# A minibinder against a Bacillus DUF1433 domain-containing protein

The binder covered a surface formed mainly by β-strands of the target, a DUF1433 domain-containing protein from Bacillus. Glycines, valines and an isoleucine made up the middle of this patch, and charged side chains lay around its rim.

Target sequence: MKLEFDKNERVKNKEQTLVIEAKNHMEQYIKEGYQSIEQIDFSREYNIDPTGGVEVSGYLNNDRNKKFSGIYDPTNKKIGVAVVDAEEK

Starting binder, 92 residues: NKKEIDVNELVRKMIKLLKKFSDLPMSAKTGIRMFFKNFRKELEKLPNEERKKAIRRVIKELKKEAKKSTGDGRLFLLRLMYILAEELEKAN

Computed backbone of the complex, before any changes:
Amino acid sequence: MKLEFDKNERVKNKEQTLVIEAKNHMEQYIKEGYQSIEQIDFSREYNIDPTGGVEVSGYLNNDRNKKFSGIYDPTNKKIGVAVVDAEEK
Amino acid sequence: NKKEIDVNELVRKMIKLLKKFSDLPMSAKTGIRMFFKNFRKELEKLPNEERKKAIRRVIKELKKEAKKSTGDGRLFLLRLMYILAEELEKAN
């Protein structure tokens, strides 16, 4: 029973590390590609699909009407796709 | 440019279905997935450069529609874009 709990804790920690990686890449992607980005706030919700893609989302510039969503590809270490409610550079 | 596959018409039909996405019942969302699968099979019949151009166009239109969408509809469109982006990566 304690071994199962520790195993589940280790899996959860690896997942959290992957999500942090996705958020960092998403932040860089938005800052490099879009105009007038003052602040990026990530939602707590995320999803890791069966193929490994990490879905993250959030809001820009303290404006709940300025949303972003994206899928991080951890194999290629890049944002695979994104929808960002801001003007591209 | 050849007459066997009208890429523009195929893309138009896909976008038309996607624009009705938010009002569709769950069974119609299954129909969109079926059409998407068939769309990808038809693209395999094209020369590589024509296939890549069609994929880029559909991703662009999916992004436009996703910007107008919220919740589960937006997420569904994002996931379709991701599948197509992976196809584009493999074609290079």

The binder met this surface with helices 3 and 4. Each candidate carried one mutation and was compared with the baseline, the best design up to that point. All structures and effects described here came from computer prediction, and none was confirmed by experiment.

## Helix 4 across the strands

The first candidate, R74K, altered a helix 4 arginine that formed a salt bridge with the target's Asp85. The mutation was predicted to diminish binding greatly, and the complex could no longer be modelled with confidence. Lysine keeps the positive charge but is shorter and lacks the flat guanidinium group, which can give a carboxylate paired hydrogen bonds. Charge alone was apparently not enough.

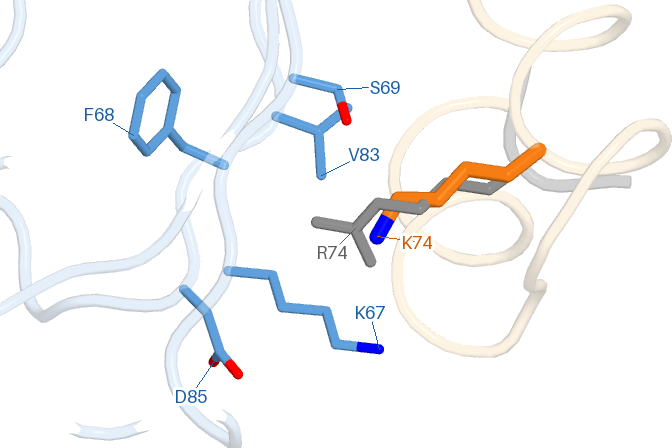
R74K beside the target's Lys67, Ser69, Val83 and Asp85, with the old side chain in gray, the new one in orange and target residues in blue. In every panel, a dashed line is a polar contact in that particular model; some don't hold up in repeat predictions, and the text doesn't count them.

Y82F removed the hydroxyl from a binder tyrosine that rested on the target's Gly53, Ile71, Gly80 and Val81. The predicted effect was about neutral, and the baseline was retained. Phenylalanine covered the same residues and also reached Asp73, while the binder's Met81 lost contact with the target's Val83. Glycines leave room for a flat ring to lie against a strand, so the ring probably supplied most of this packing.

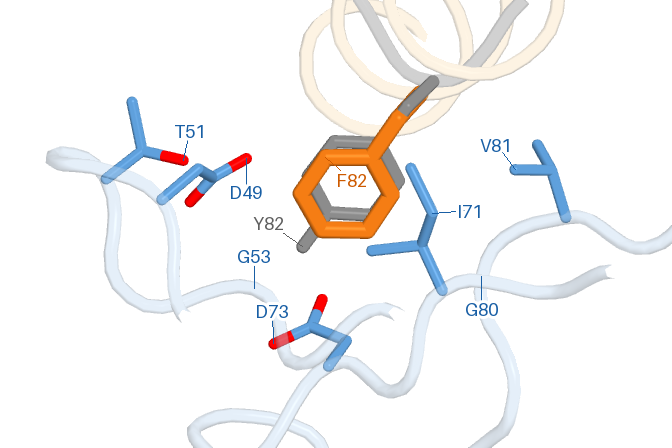
Y82F with the target's Gly53, Ile71, Asp73, Gly80 and Val81.

The binder's Leu78 sat in the middle of the patch, against the target's Ser69, Gly70, Ile71, Val81 and Ala82. Changing it to asparagine, L78N, was computed to be highly unfavorable. No reliable binding arrangement emerged. A polar amide on this largely nonpolar floor would probably give up its water without finding good hydrogen-bond partners.

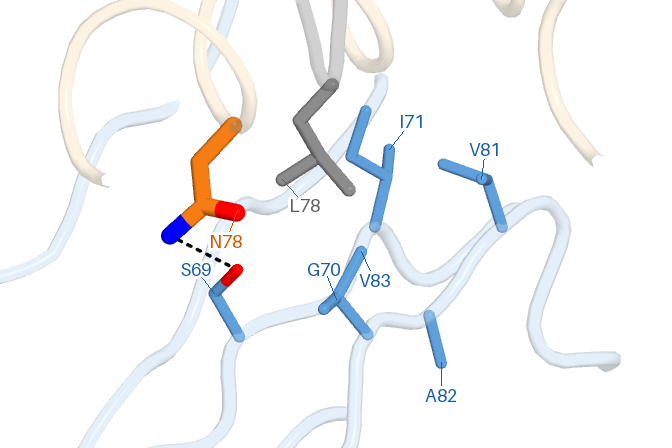
L78N above the target's Ser69, Gly70, Ile71 and Val81 to Val83.

## Helices 2 and 3

K41E reversed the charge of a helix 2 lysine that made no consistent contact with the target. This candidate was expected to enhance affinity and became the baseline. Glu41 also stayed clear of the target, although the binder's Lys67 now leaned on the target's Val83. The contacts did not explain the gain, which may have come indirectly from a change in how the binder's helices settled.

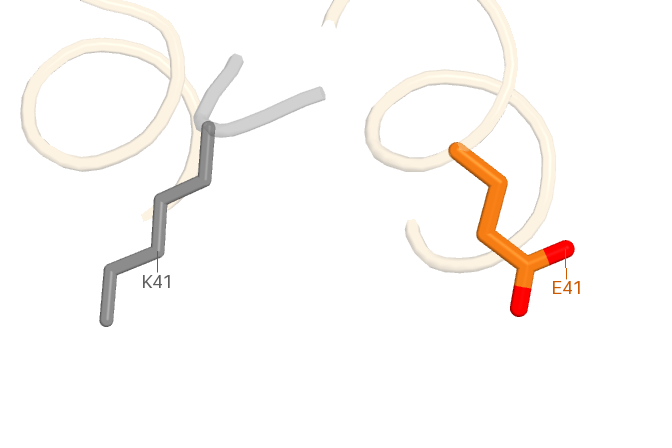
K41E, with the old binder laid onto the new pose and no target residue near enough to draw.

K63I fell on helix 3. The lysine had paired with the target's Glu88 in the starting design, but in this baseline it only grazed Ala82, Val83 and Glu88. Isoleucine was predicted to diminish binding sharply. It still brushed Ala82 and Val83 but no longer reached Glu88. A long, positive side chain may suit this acidic edge even without a steady salt bridge, though such light contacts hardly accounted for the size of the effect.

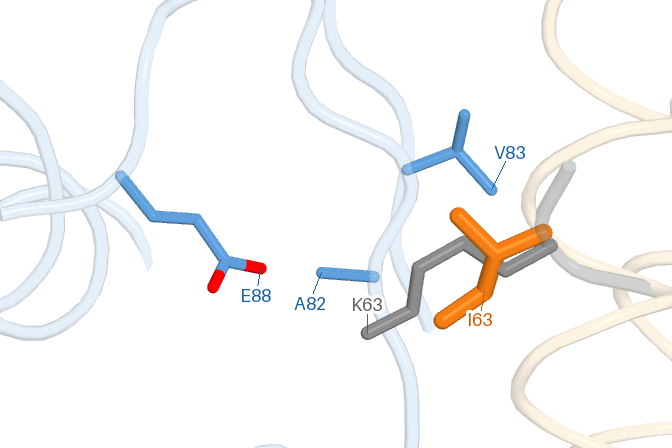
K63I near the target's Ala82, Val83 and Glu88.

## The middle of the patch and its acidic rim

On helix 4, R79E replaced an arginine that formed a salt bridge with the target's Glu55. The predicted effect was negative. The new glutamate still lay against Glu55, but its charge was now close to the like charges of both Glu55 and Asp49. An attraction had probably become a repulsion.

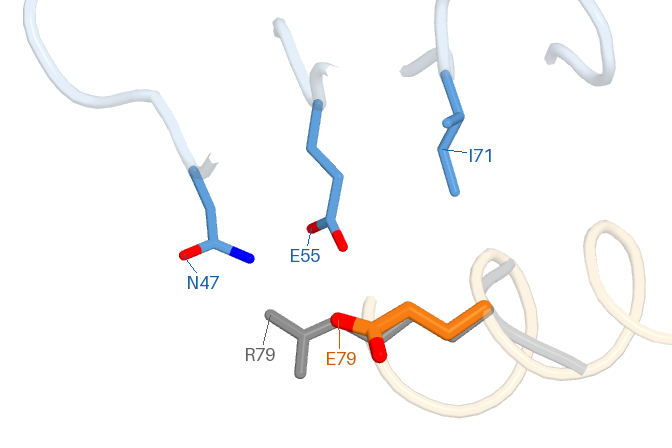
R79E with the target's Asn47, Glu55 and Ile71.

L78M put a longer, unbranched side chain in place of the leucine, which in this baseline touched the target's Ser69, Gly70, Ile71 and Val81. The mutation was expected to reduce affinity. Methionine kept Ser69, Gly70 and Ile71 but traded Val81 for Ala82 and Val83. The binder's Arg74 exchanged its salt bridge with Asp85 for a hydrogen bond to Ser69, and the binder's Ala66 came away from Val83. A nonpolar residue of a different shape seemed enough to unsettle its neighbors.

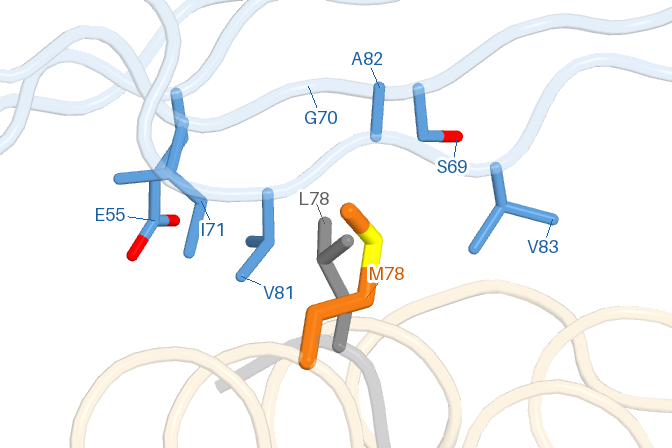
L78M among the target's Ser69, Gly70, Ile71, Val81, Ala82 and Val83.

Another candidate, L78Y, exchanged that same central leucine for an aromatic residue. Its predicted effect was strongly negative, and the binder's placement on the target became uncertain. The rigid ring was probably too bulky for the space between helix and strands. Taken with asparagine and methionine, this suggested that the site selected for size and shape as well as hydrophobicity.

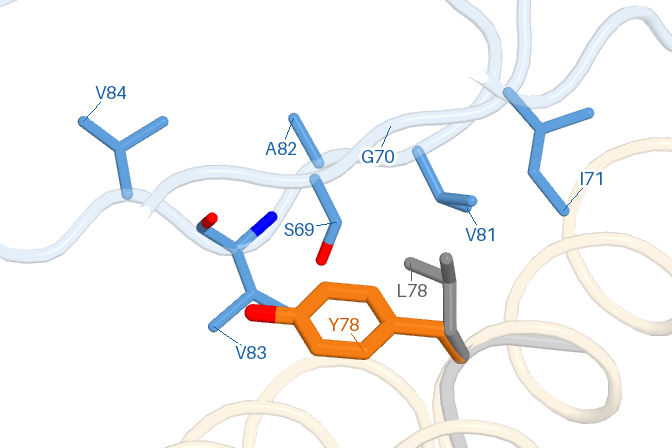
L78Y, laid onto the earlier design's pose, with the target's Ser69 to Ile71 and Val81 to Val84.

R74M substituted a long, neutral side chain for the binder arginine paired with the target's Asp85. A large loss of affinity was predicted. Methionine rested on the target's Ser69 with no salt bridge, and the binder's Lys67 lost its contact with Val83. Since neither charge in lysine nor length in methionine had sufficed, the position likely depended on arginine's guanidinium group meeting Asp85.

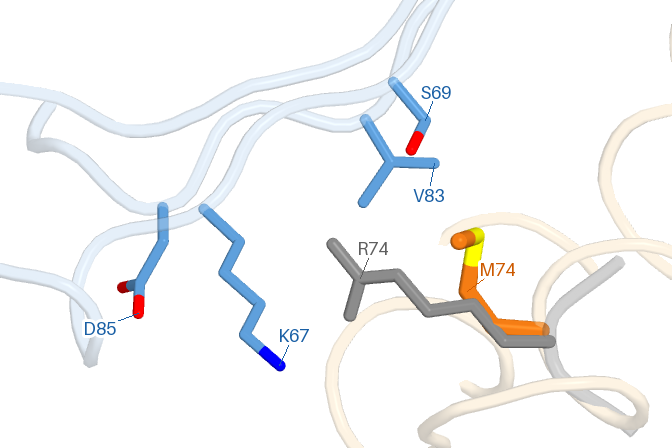
R74M with the target's Lys67, Ser69, Val83 and Asp85.

The binder's Met81 lay over the target's Val81 and Val83, and M81E turned it into an acid. This was computed to be very unfavorable, leaving no trustworthy model of the complex. Valines offer a carboxylate neither a countercharge nor side-chain hydrogen bonds, so covering it there would probably be costly.

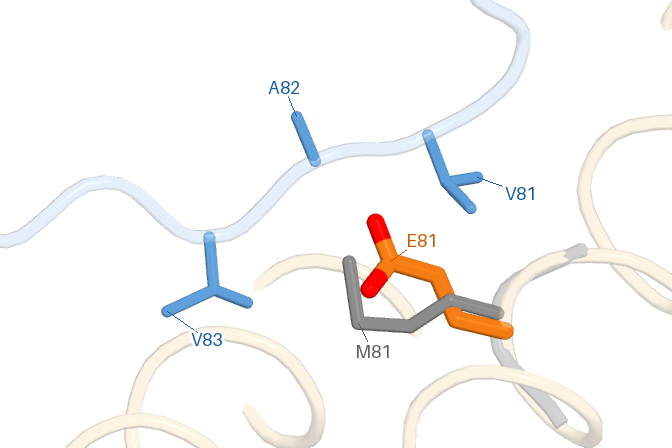
M81E facing the target's Val81, Ala82 and Val83.

## Helix 1 and the Gly53 and Glu55 side of the patch

K20E reversed the charge of a helix 1 lysine that only skimmed the target's Pro50. The mutation was predicted to boost binding, and it joined K41E in the baseline. Glu20 had no lasting contact with the target, but the binder's Glu86 gained a hydrogen bond to the target's Thr51. A small adjustment along this edge may have helped, although the glutamate's own contacts offered no explanation.

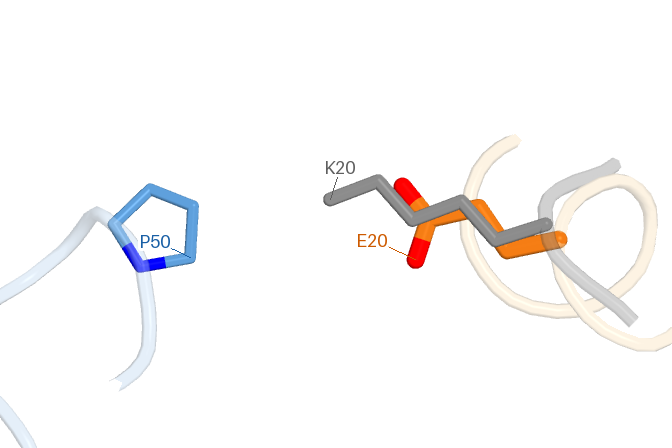
K20E near the target's Pro50.

Y82F was then made on this baseline, where the tyrosine still covered the target's Gly53, Ile71, Gly80 and Val81. This time it was computed to be unfavorable. As before, phenylalanine kept those contacts and added Asp73, while the binder's Met81 lost Val83. The same contact changes had thus accompanied both a neutral and a negative prediction, so they did not explain the difference. Any benefit from the hydroxyl appeared to depend on the rest of the design.

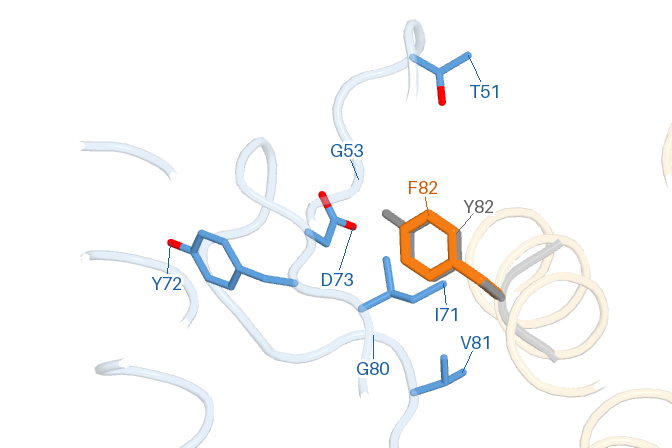
Y82F with the target's Thr51, Gly53, Ile71, Asp73, Gly80 and Val81.

L75K placed a positive charge on helix 4, where a leucine had made only glancing contact with the target's Glu55. The candidate was expected to reduce affinity. Lysine remained just as marginal to Glu55 and formed no salt bridge, and the hydrogen bond from the binder's Glu86 to Thr51 disappeared. Being near an acid evidently did not guarantee pairing, and the leucine may have provided packing that lysine could not.

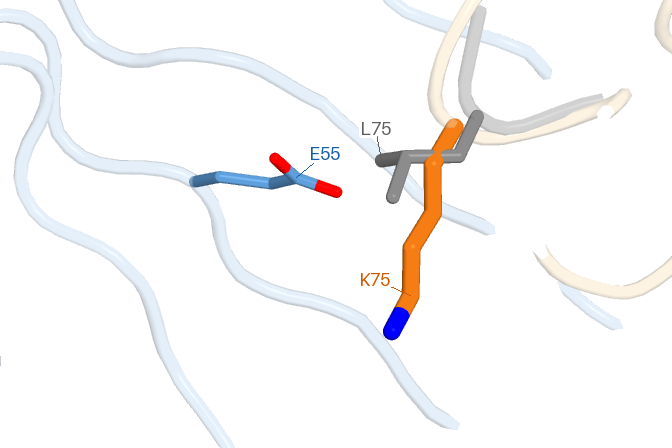
L75K beside the target's Glu55.

## The loop after helix 1 and the rim near Thr51

The binder's Ser22, in the loop after helix 1, had no regular contact with the target. Replacing it with leucine, S22L, was predicted to diminish binding severely. Leucine did not engage the target either, yet the binder's Met81 lost Val83 and its Glu86 lost Thr51. The effect was presumably indirect, perhaps because a small polar residue helped shape the loop and position the helices.

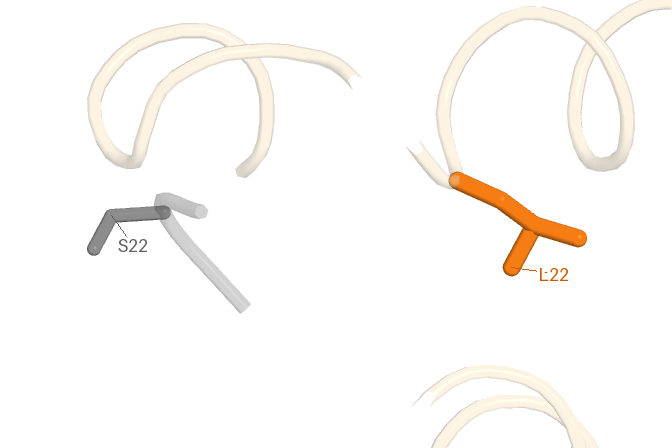
S22L, with the old binder laid onto the new pose and no target residue in drawing range.

E86K reversed the charge of the helix 4 glutamate that hydrogen-bonded to the target's Thr51. Predicted binding was essentially unchanged, so the baseline kept Glu86. Lysine formed a salt bridge with the target's Asp73 instead, but the binder's Glu89 now sat close to that same acid. The new attraction may have been offset by this repulsion and the lost hydrogen bond.

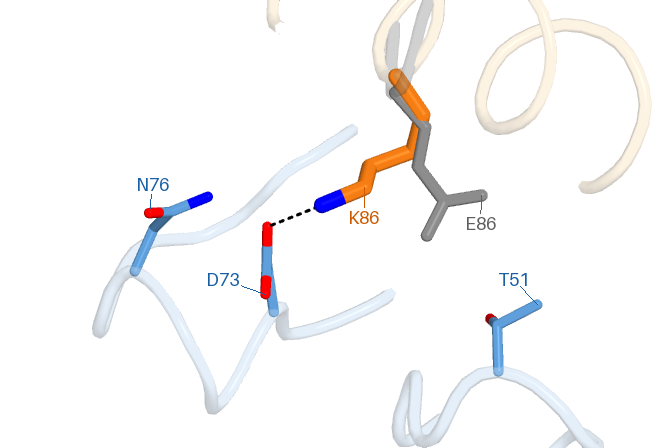
E86K with the target's Thr51, Asp73 and Asn76.

D23A trimmed an aspartate in the binder's loop that had no sustained contact with the target. The predicted effect was large and negative. Alanine likewise stayed off the target, so the contacts gave no reason. Aspartate often steadies turns by hydrogen-bonding to nearby backbone, and it may have done so here.

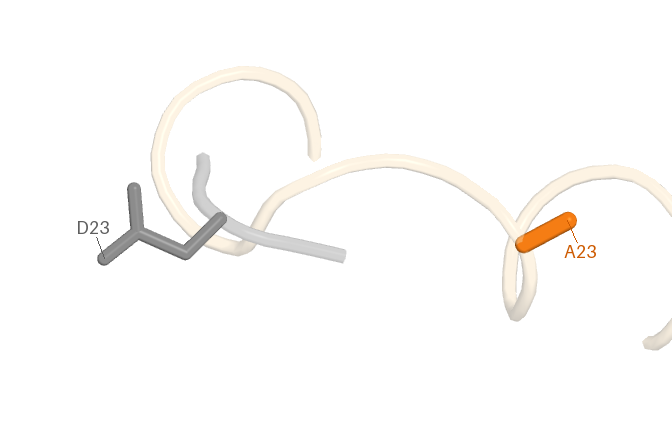
D23A, with the old binder laid onto the new pose and no target residue close enough to show.

## The whole interface

The best design carried K41E and K20E. It was expected to have much higher affinity than the starting binder, and its interface was modelled with confidence.

Final sequence: NKKEIDVNELVRKMIKLLKEFSDLPMSAKTGIRMFFKNFREELEKLPNEERKKAIRRVIKELKKEAKKSTGDGRLFLLRLMYILAEELEKAN

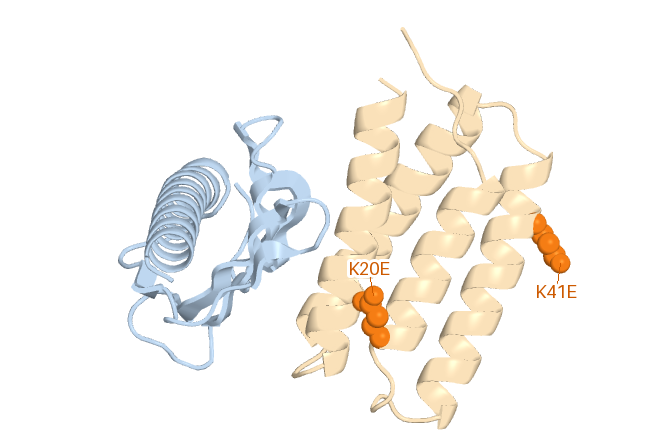
The final complex, with the target in pale blue, the binder in pale orange and side chains that differ from the start as orange spheres.

The predictions favored a closely fitted nonpolar center on binder helix 4. That meant leucine at 78 over the target's Ser69 to Ile71, Val81 and Ala82, methionine at 81 over Val81 and Val83, and an aromatic ring at 82 over Gly53, Ile71, Gly80 and Val81, with tyrosine the safer choice.

Around this center, they favored positive binder residues facing target acids: Arg74 with Asp85, Arg79 with Glu55 and Lys63 with Glu88. Position 86 accepted either charge. The binder's Glu89 paired with the target's Lys78, its Ala66 touched Val83, and its Lys67 hydrogen-bonded to the backbone of Ala86, but these positions were never varied.

Away from the main contacts, the predictions preferred glutamate at binder positions 20 and 41, and the original Ser22, Asp23 and Leu75. They argued against polar, bulkier or differently shaped residues at 78, acids at 79 or 81, and giving up Lys63 or Arg74, even for a substitute as similar as lysine at 74.